The target is a PsbP C-terminal domain-containing protein from Candidatus Komeilibacteria. Its binding site is built mainly of strands and loops, where hydrophobic side chains lie among charged residues and exposed backbone. A 63-residue minibinder meets this surface chiefly through its first and third helices.

Target sequence: MAAVITGCRQQPIVQQDRSNSGQRVEINTDSSLPSEKQEIQEEVRVVFGSYDEAFRFTGSIPNKYQVEYIPEIRSINIYDQSAGGSTAREQSQIFIRFFTASTFLTLPTVDILKREETTFKDHAAVRYEIIKKPRVAAFTAQPQWRNERHSLIDIRLSVTSPTTFYVFAYNPDLPAVVFERFMSTIVFDDDR

Starting binder: PPQTSPEERQQILRDLIQLYYLLKDELLPGDRRAVARAIAEGAPPEELNRMLEGAMARMEAAK

Predicted structure:
């Protein structure tokens, strides 16, 4: 009996258009494509609430990315199996946490290099650039890049529940445009 | 998979205990004692995570 791995259910058949050098918009990767596949980035829609009802949003990730849920810290790791390393945490690109706190739990462990109040799709948000304080030991259960200089966005669910929020952090090696593309695809359930 | 590995759960627990020790002098006294007791009694990592979130929220609200 093959064990069902959480990531396997998140590799559905991808029905994404991939746009490159003048190829027509295609859903499938059939033989009618041009002689060389355009570098079309196929994406899949993920319902994050299926992992934990606290994640009340959907978003799109490249087909090659996988999803890992870490229930103990109510966190979602979006990772690229083609990246270096052998574990999902070593391959991590985007790390999402849900908190019921006034600020994200690891804030005392970091220096804030940049802080910018903003909005994200009409939700109150704060963008941070952070680096772990020199005297603080590395976290071992989160992606290693969480211990390095990196950026994140803190997004509040509502004005009436200011202690319930998401943190979306991303690997400093991931191009910011890729992260912002992912963020642009986010649709909160309650905004419908 | 339904469960995080035993090794990963220990890693999470170590990270949470480290965080407690970084925070403890700033936590409200009741929360400091409650978290310390939970650690000593071997609370699972999901419980300790939730307790630290609550303790931190109360600490910030008291400022």
């Amino acid at each position: 009996m093959a064990a069902v791995i959480t990531g396997c259910r998140q590799q559905p058949i991808v029905q994404q258009d991939r746009s490159n050098s003048g190829q027509r918009v295609e859903i499938n990767t059939d033989s009618s494509l041009p002689s060389e596949k355009q570098e079309i980035q196929e994406e899949v829609r993920v319902v994050f609430g299926s992992y934990d009802e606290a994640f009340r949003f959907t978003g799109s990730i490249p087909n090659k990315y996988q999803v890992e849920y870490i229930p103990e810290i109510r966190s979602i790791n979006i990772y690229d199996q083609s990246a270096g390393g052998s574990t999902a945490r070593e391959q991590s690109q985007i790390f999402i946490r849900f908190f019921t706190a006034s600020t994200f739990l690891t804030l005392p462990t970091v220096d804030i290099l940049k802080r910018e109040e903003t909005t994200f799709k009409d939700h109150a948000a704060v963008r941070y650039e952070i680096i772990k304080k020199p005297r603080v030991a590395a976290f071992t259960a989160q992606p290693q890049w969480r211990n390095e200089r990196h950026s994140l966005i803190d997004i509040r669910l509502s004005v009436t529940s200011p202690t319930t929020f998401y943190v979306f952090a991303y690997n400093p090696d991931l191009p910011a445009v890729v992260f912002e593309r992912f963020m642009s695809t986010i649709v909160f359930d309650d905004d419908r | 998979p339904p469960q995080t590995s035993p090794e990963e759960r220990q890693q999470i627990l170590r990270d949470l205990i480290q965080l407690y020790y970084l925070l403890k002098d700033e936590l409200l006294p009741g929360d400091r004692r409650a978290v310390a007791r939970a650690i000593a009694e071997g609370a699972p990592p999901e419980e300790l995570n939730r307790m630290l979130e609550g303790a931190m929220a109360r600490m910030e609200a008291a400022k």

None of these binders has been made or assayed; all structures and binding effects are computed.

## Candidate 1: position 4

Isoleucine goes in place of Thr4, a binder loop residue that hydrogen-bonds to target Glu72. Predicted binding is weaker, and the starting design stays. Isoleucine still touches Glu72 but cannot bond to it, which suggests that the hydroxyl matters.

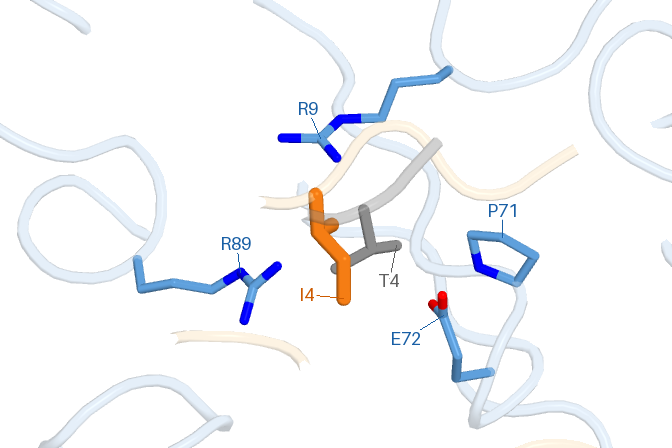
Isoleucine (orange) in place of Thr4 (gray), with target Pro71, Glu72 and Arg89 (blue). In every panel, a dashed line is a polar contact in that particular model; the text counts only contacts that most of the models share.

## Candidate 2: position 57

In the binder's third helix, arginine stands in place of Ala57, which rests against target Ala101. The swap is predicted to improve binding and is kept. Arginine hydrogen-bonds to the backbone of target Thr100 and touches Thr163, so its reach is the likely advantage.

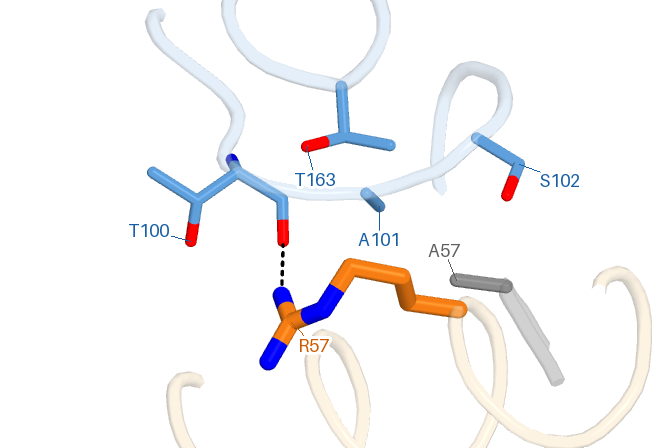
Arginine in place of Ala57, with target Thr100, Ala101 and Thr163.

## Candidate 3: positions 9 and 57

The binder takes lysine in place of Arg9, which forms a salt bridge with target Glu72, and leucine in place of the new Arg57. The pair is predicted to be neutral and is not adopted. Lysine touches Glu72 without the bridge, while leucine gives up the backbone bond but lies against target Ala101, Ser102 and Thr163. Packing may compensate for the lost polar contacts.

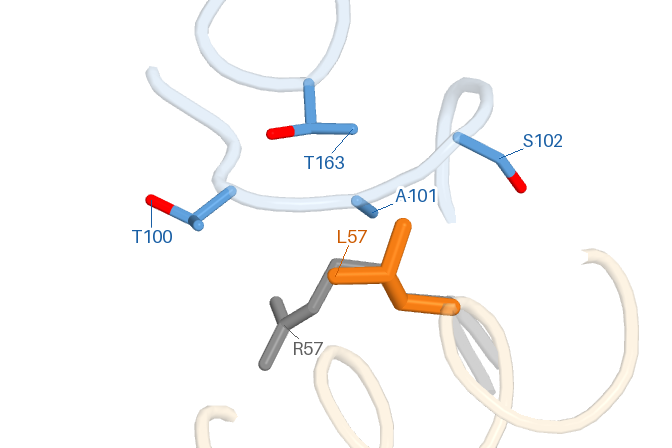
Leucine in place of Arg57, with target Ala101, Ser102 and Thr163.

## Candidate 4: position 2

Isoleucine appears in place of Pro2, a binder loop residue with no lasting target contact. Predicted binding is essentially unchanged, so proline stays. Isoleucine only grazes target Tyr69 and Pro71, probably too lightly to matter.

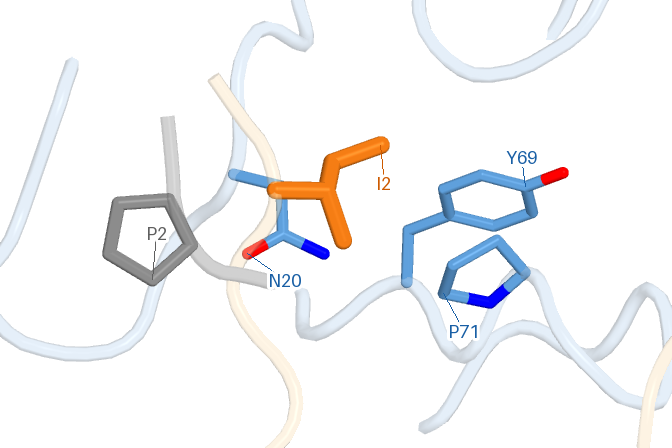
Isoleucine in place of Pro2 near target Tyr69 and Pro71, with the old binder laid onto the new pose.

## Candidate 5: positions 53 and 60

The third helix receives tyrosine in place of Glu53 and histidine in place of Glu60. Glu53 hydrogen-bonds to target Thr100 and lies against Phe99, Ala101 and Leu105; Glu60 touches target Ser102. The candidate is far inferior by the score and is dropped. The binder shifts, with tyrosine meeting target Phe99, Leu105 and Thr106, and histidine meeting Thr103 and Leu105. Added bulk and the lost Thr100 bond may be responsible, though neither swap is isolated.

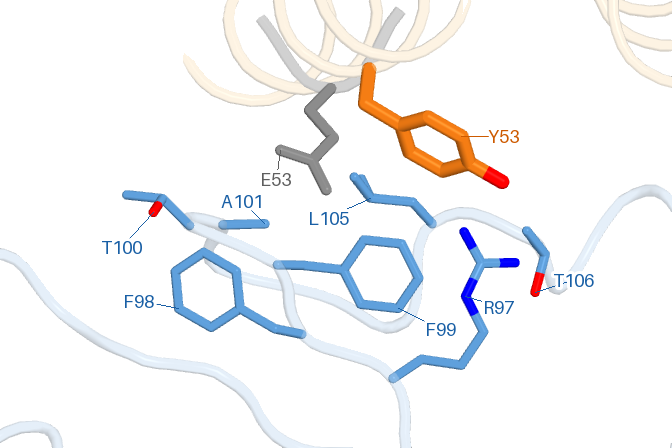
Tyrosine in place of Glu53, with target Phe99, Thr100, Leu105 and Thr106.

## Candidate 6: positions 15 and 57

This binder has glutamate in place of Asp15 and alanine in place of Arg57, the partner of target Thr100 and Thr163. From the first helix, Asp15 hydrogen-bonds to the target's Thr140 side chain and the backbone of Thr140 and Ala141. Together the swaps are predicted to be highly damaging, and neither is kept. Glutamate holds the backbone but loses the threonine side chain, and alanine merely brushes target Ala101 and Ser102. Undoing the arginine gain probably explains part of the loss; the longer acid may also fit less well.

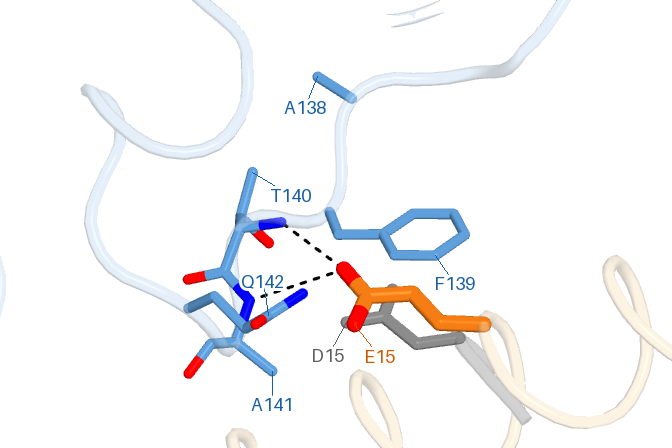
Glutamate in place of Asp15, with target Phe139, Thr140 and Ala141.

## Candidate 7: position 9

Alanine goes in place of Arg9, the first-helix residue that lies along target Glu72 and pairs with its charge. This is predicted to impair binding, so arginine remains. Alanine makes no stable target contact. Since lysine is tolerated in candidate 3, a long, positive side chain may count for more than the salt bridge itself.

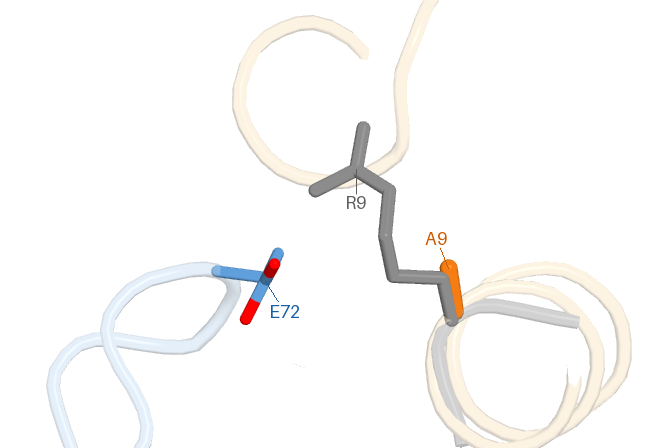
Alanine in place of Arg9, with target Glu72.

## Candidate 8: position 22

The first helix carries lysine in place of Leu22, which leans on target Val136. Predicted binding is much weaker, and the swap is discarded. Lysine only skims target Thr109, Val136 and Ala137, and binder Gln18 loses its hold on Ala137. A positive charge may be unwelcome beside this target loop, which includes Arg135.

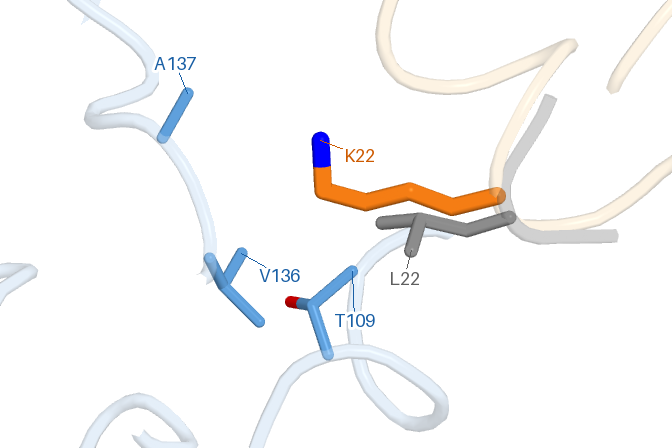
Lysine in place of Leu22, with target Thr109, Val136 and Ala137.

## Candidate 9: position 22

Aspartate now stands in place of Leu22, at the same contact with target Val136. The swap is predicted to be beneficial and joins Arg57 in the best design so far. Aspartate still touches Val136; elsewhere, binder Leu16 meets target Ile73 and binder Asn49 bonds to target Arg97. The contrast with lysine suggests a preference for negative charge, although no salt bridge appears here.

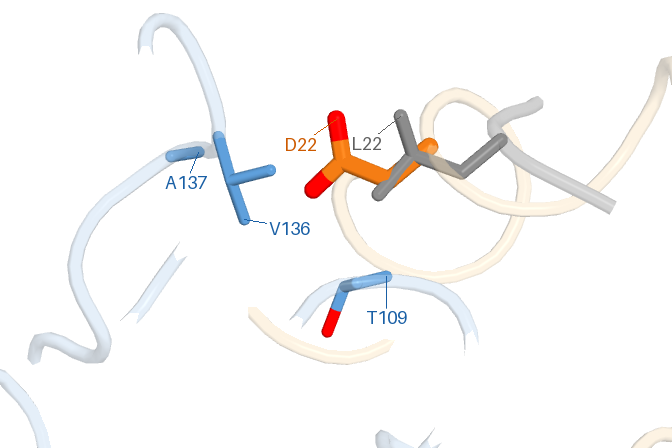
Aspartate in place of Leu22, with target Thr109, Val136 and Ala137.

## Candidate 10: position 57

The binder takes glycine in place of Arg57, which bonds to the target's Thr100 backbone and touches Ala101 and Thr163. By the score this candidate is inferior, and arginine stays. The binder moves, the glycine backbone bonds to target Thr103, and binder Glu53 loses its bond to the Thr100 side chain. Lost reach and a more flexible helix are both plausible causes.

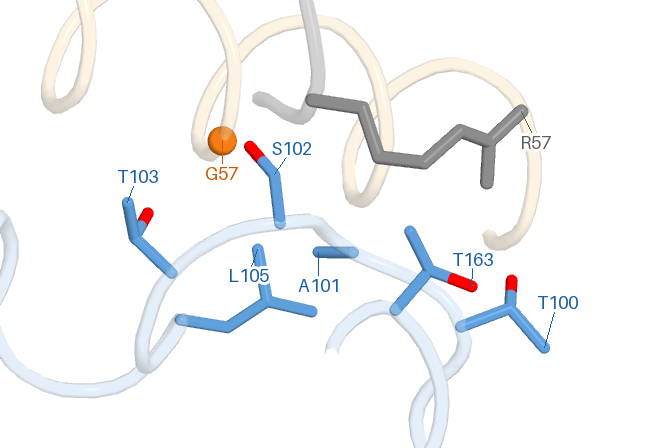
Glycine in place of Arg57, with target Thr100, Thr103 and Thr163.

## Candidate 11: position 49

Isoleucine sits in place of Asn49, a third-helix residue that touches target Ile73 and hydrogen-bonds to Arg97. The swap is predicted to be strongly deleterious and is left behind. Isoleucine contacts target Ile73 and Leu105, but the extra hydrophobic contact apparently cannot make up for removing a polar partner from Arg97.

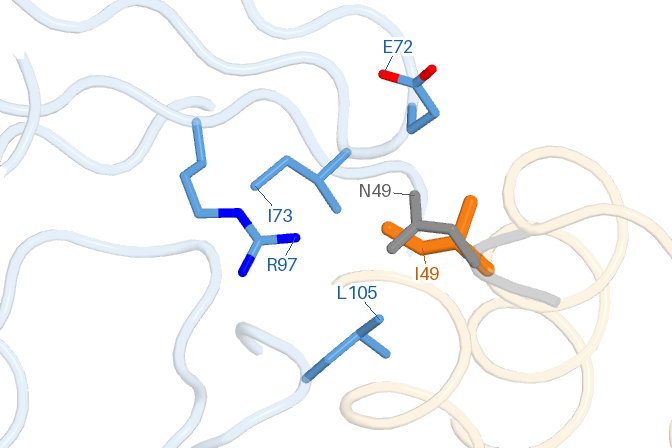
Isoleucine in place of Asn49, with target Ile73, Arg97 and Leu105.

## Candidate 12: positions 14 and 19

The first helix receives glutamate in place of Arg14, which has no regular target partner, and lysine in place of Leu19, which rests on target Leu105. Predicted binding is far weaker, and both are rejected. The binder cannot be placed reliably, so contacts offer no explanation. Charge at a hydrophobic contact is one possibility, but the charge reversal at position 14 could also contribute.

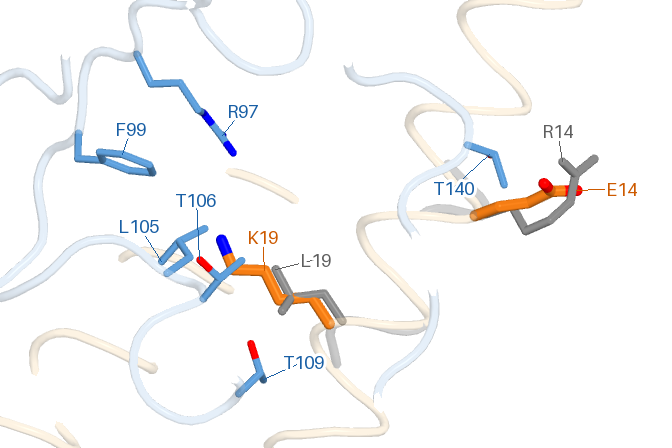
Lysine in place of Leu19 and glutamate in place of Arg14, laid onto the earlier design's pose, with target Phe99, Leu105 and Thr140.

## Candidate 13: positions 4 and 8

This binder has serine in place of Thr4, which bonds to target Glu72, and aspartate in place of Glu8, which forms a salt bridge with target Arg89 near the like-charged Glu68. The pair is predicted to be advantageous and is carried forward. Serine bonds to Glu72 through both side chain and backbone, while aspartate keeps the bridge and remains near Glu68. The added backbone bond may help, but the credit cannot be divided between the swaps.

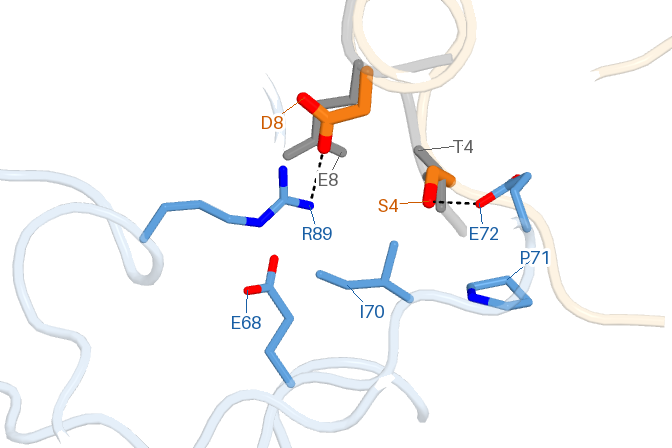
Serine in place of Thr4 and aspartate in place of Glu8, with target Glu68, Glu72 and Arg89.

## Candidate 14: position 53

Arginine goes in place of binder Glu53, which bonds to both the backbone and side chain of target Thr100. The swap is predicted to impair binding and is not retained. Arginine still touches target Phe99 but bonds to the Phe98 backbone instead, bringing its charge near Arg97, which loses its bond to binder Asn49. Repulsion and the loss of the Thr100 bonds are the likely costs.

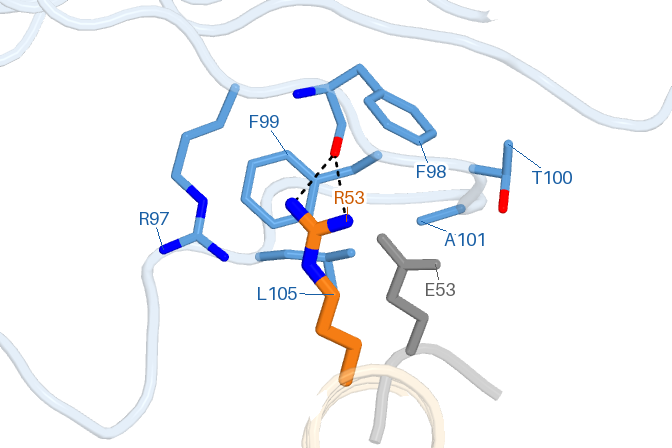
Arginine in place of Glu53, with target Arg97, Phe98, Phe99 and Thr100.

## Candidate 15: positions 23 and 53

The binder carries valine in place of Leu23, which touches target Pro108, and glutamine in place of Glu53, the partner of target Thr100. Predicted binding is about the same, so the best design so far stands. Valine still reaches Pro108 and glutamine preserves the Thr100 bonds, although binder Asp22 and Asn49 lose some contacts. Hydrogen bonding seems to matter more than negative charge at position 53.

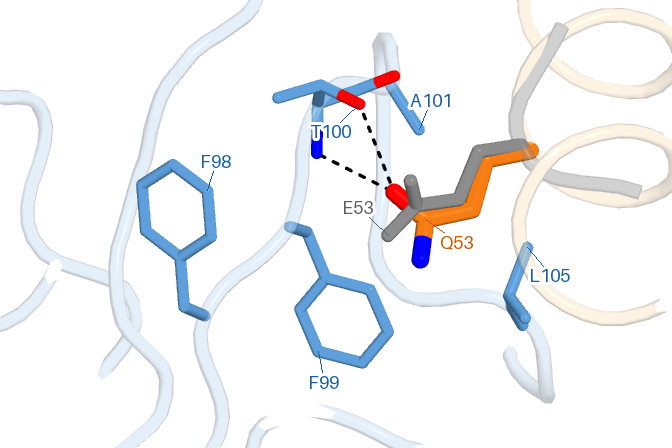
Glutamine in place of Glu53, with target Phe99, Thr100 and Leu105.

## What the target favors

The best design overall is candidate 13, with serine in place of Thr4, aspartate in place of both Glu8 and Leu22, and arginine in place of Ala57. Its predicted binding is far stronger than the starting binder's, and its interface is modelled with confidence.

Final binder: PPQSSPEDRQQILRDLIQLYYDLKDELLPGDRRAVARAIAEGAPPEELNRMLEGAMRRMEAAK

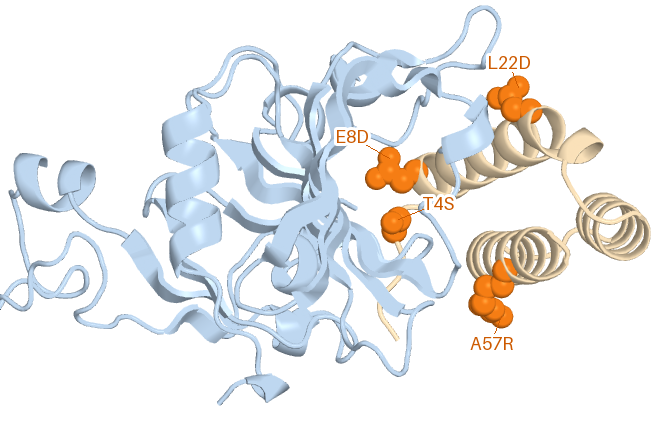
The final complex, with the target pale blue, the binder pale orange and the changed side chains as orange spheres.

The predictions favor a binder that surrounds its hydrophobic contacts with well-matched polar groups. Target Glu72 is best met by a small hydroxyl side chain at binder position 4 and a long, positive one at 9, while an acid at 8 pairs with target Arg89. Aspartates at binder positions 15 and 22 suit the target loop from Val136 to Ala141. The third helix does best with asparagine at 49 for target Arg97, glutamate or glutamine at 53 for Thr100, and a side chain at 57, such as arginine, long enough to reach Thr163. Nonpolar residues at binder positions 19, 23 and 56 cover target Leu105 and Pro108.

The predictions disfavor isoleucine at binder positions 4 and 49, very small residues at 9 and 57, and positive charge at 22 and 53. Glutamate at 15, lysine at 19 and tyrosine at 53 also look best avoided, though that evidence comes only from paired swaps.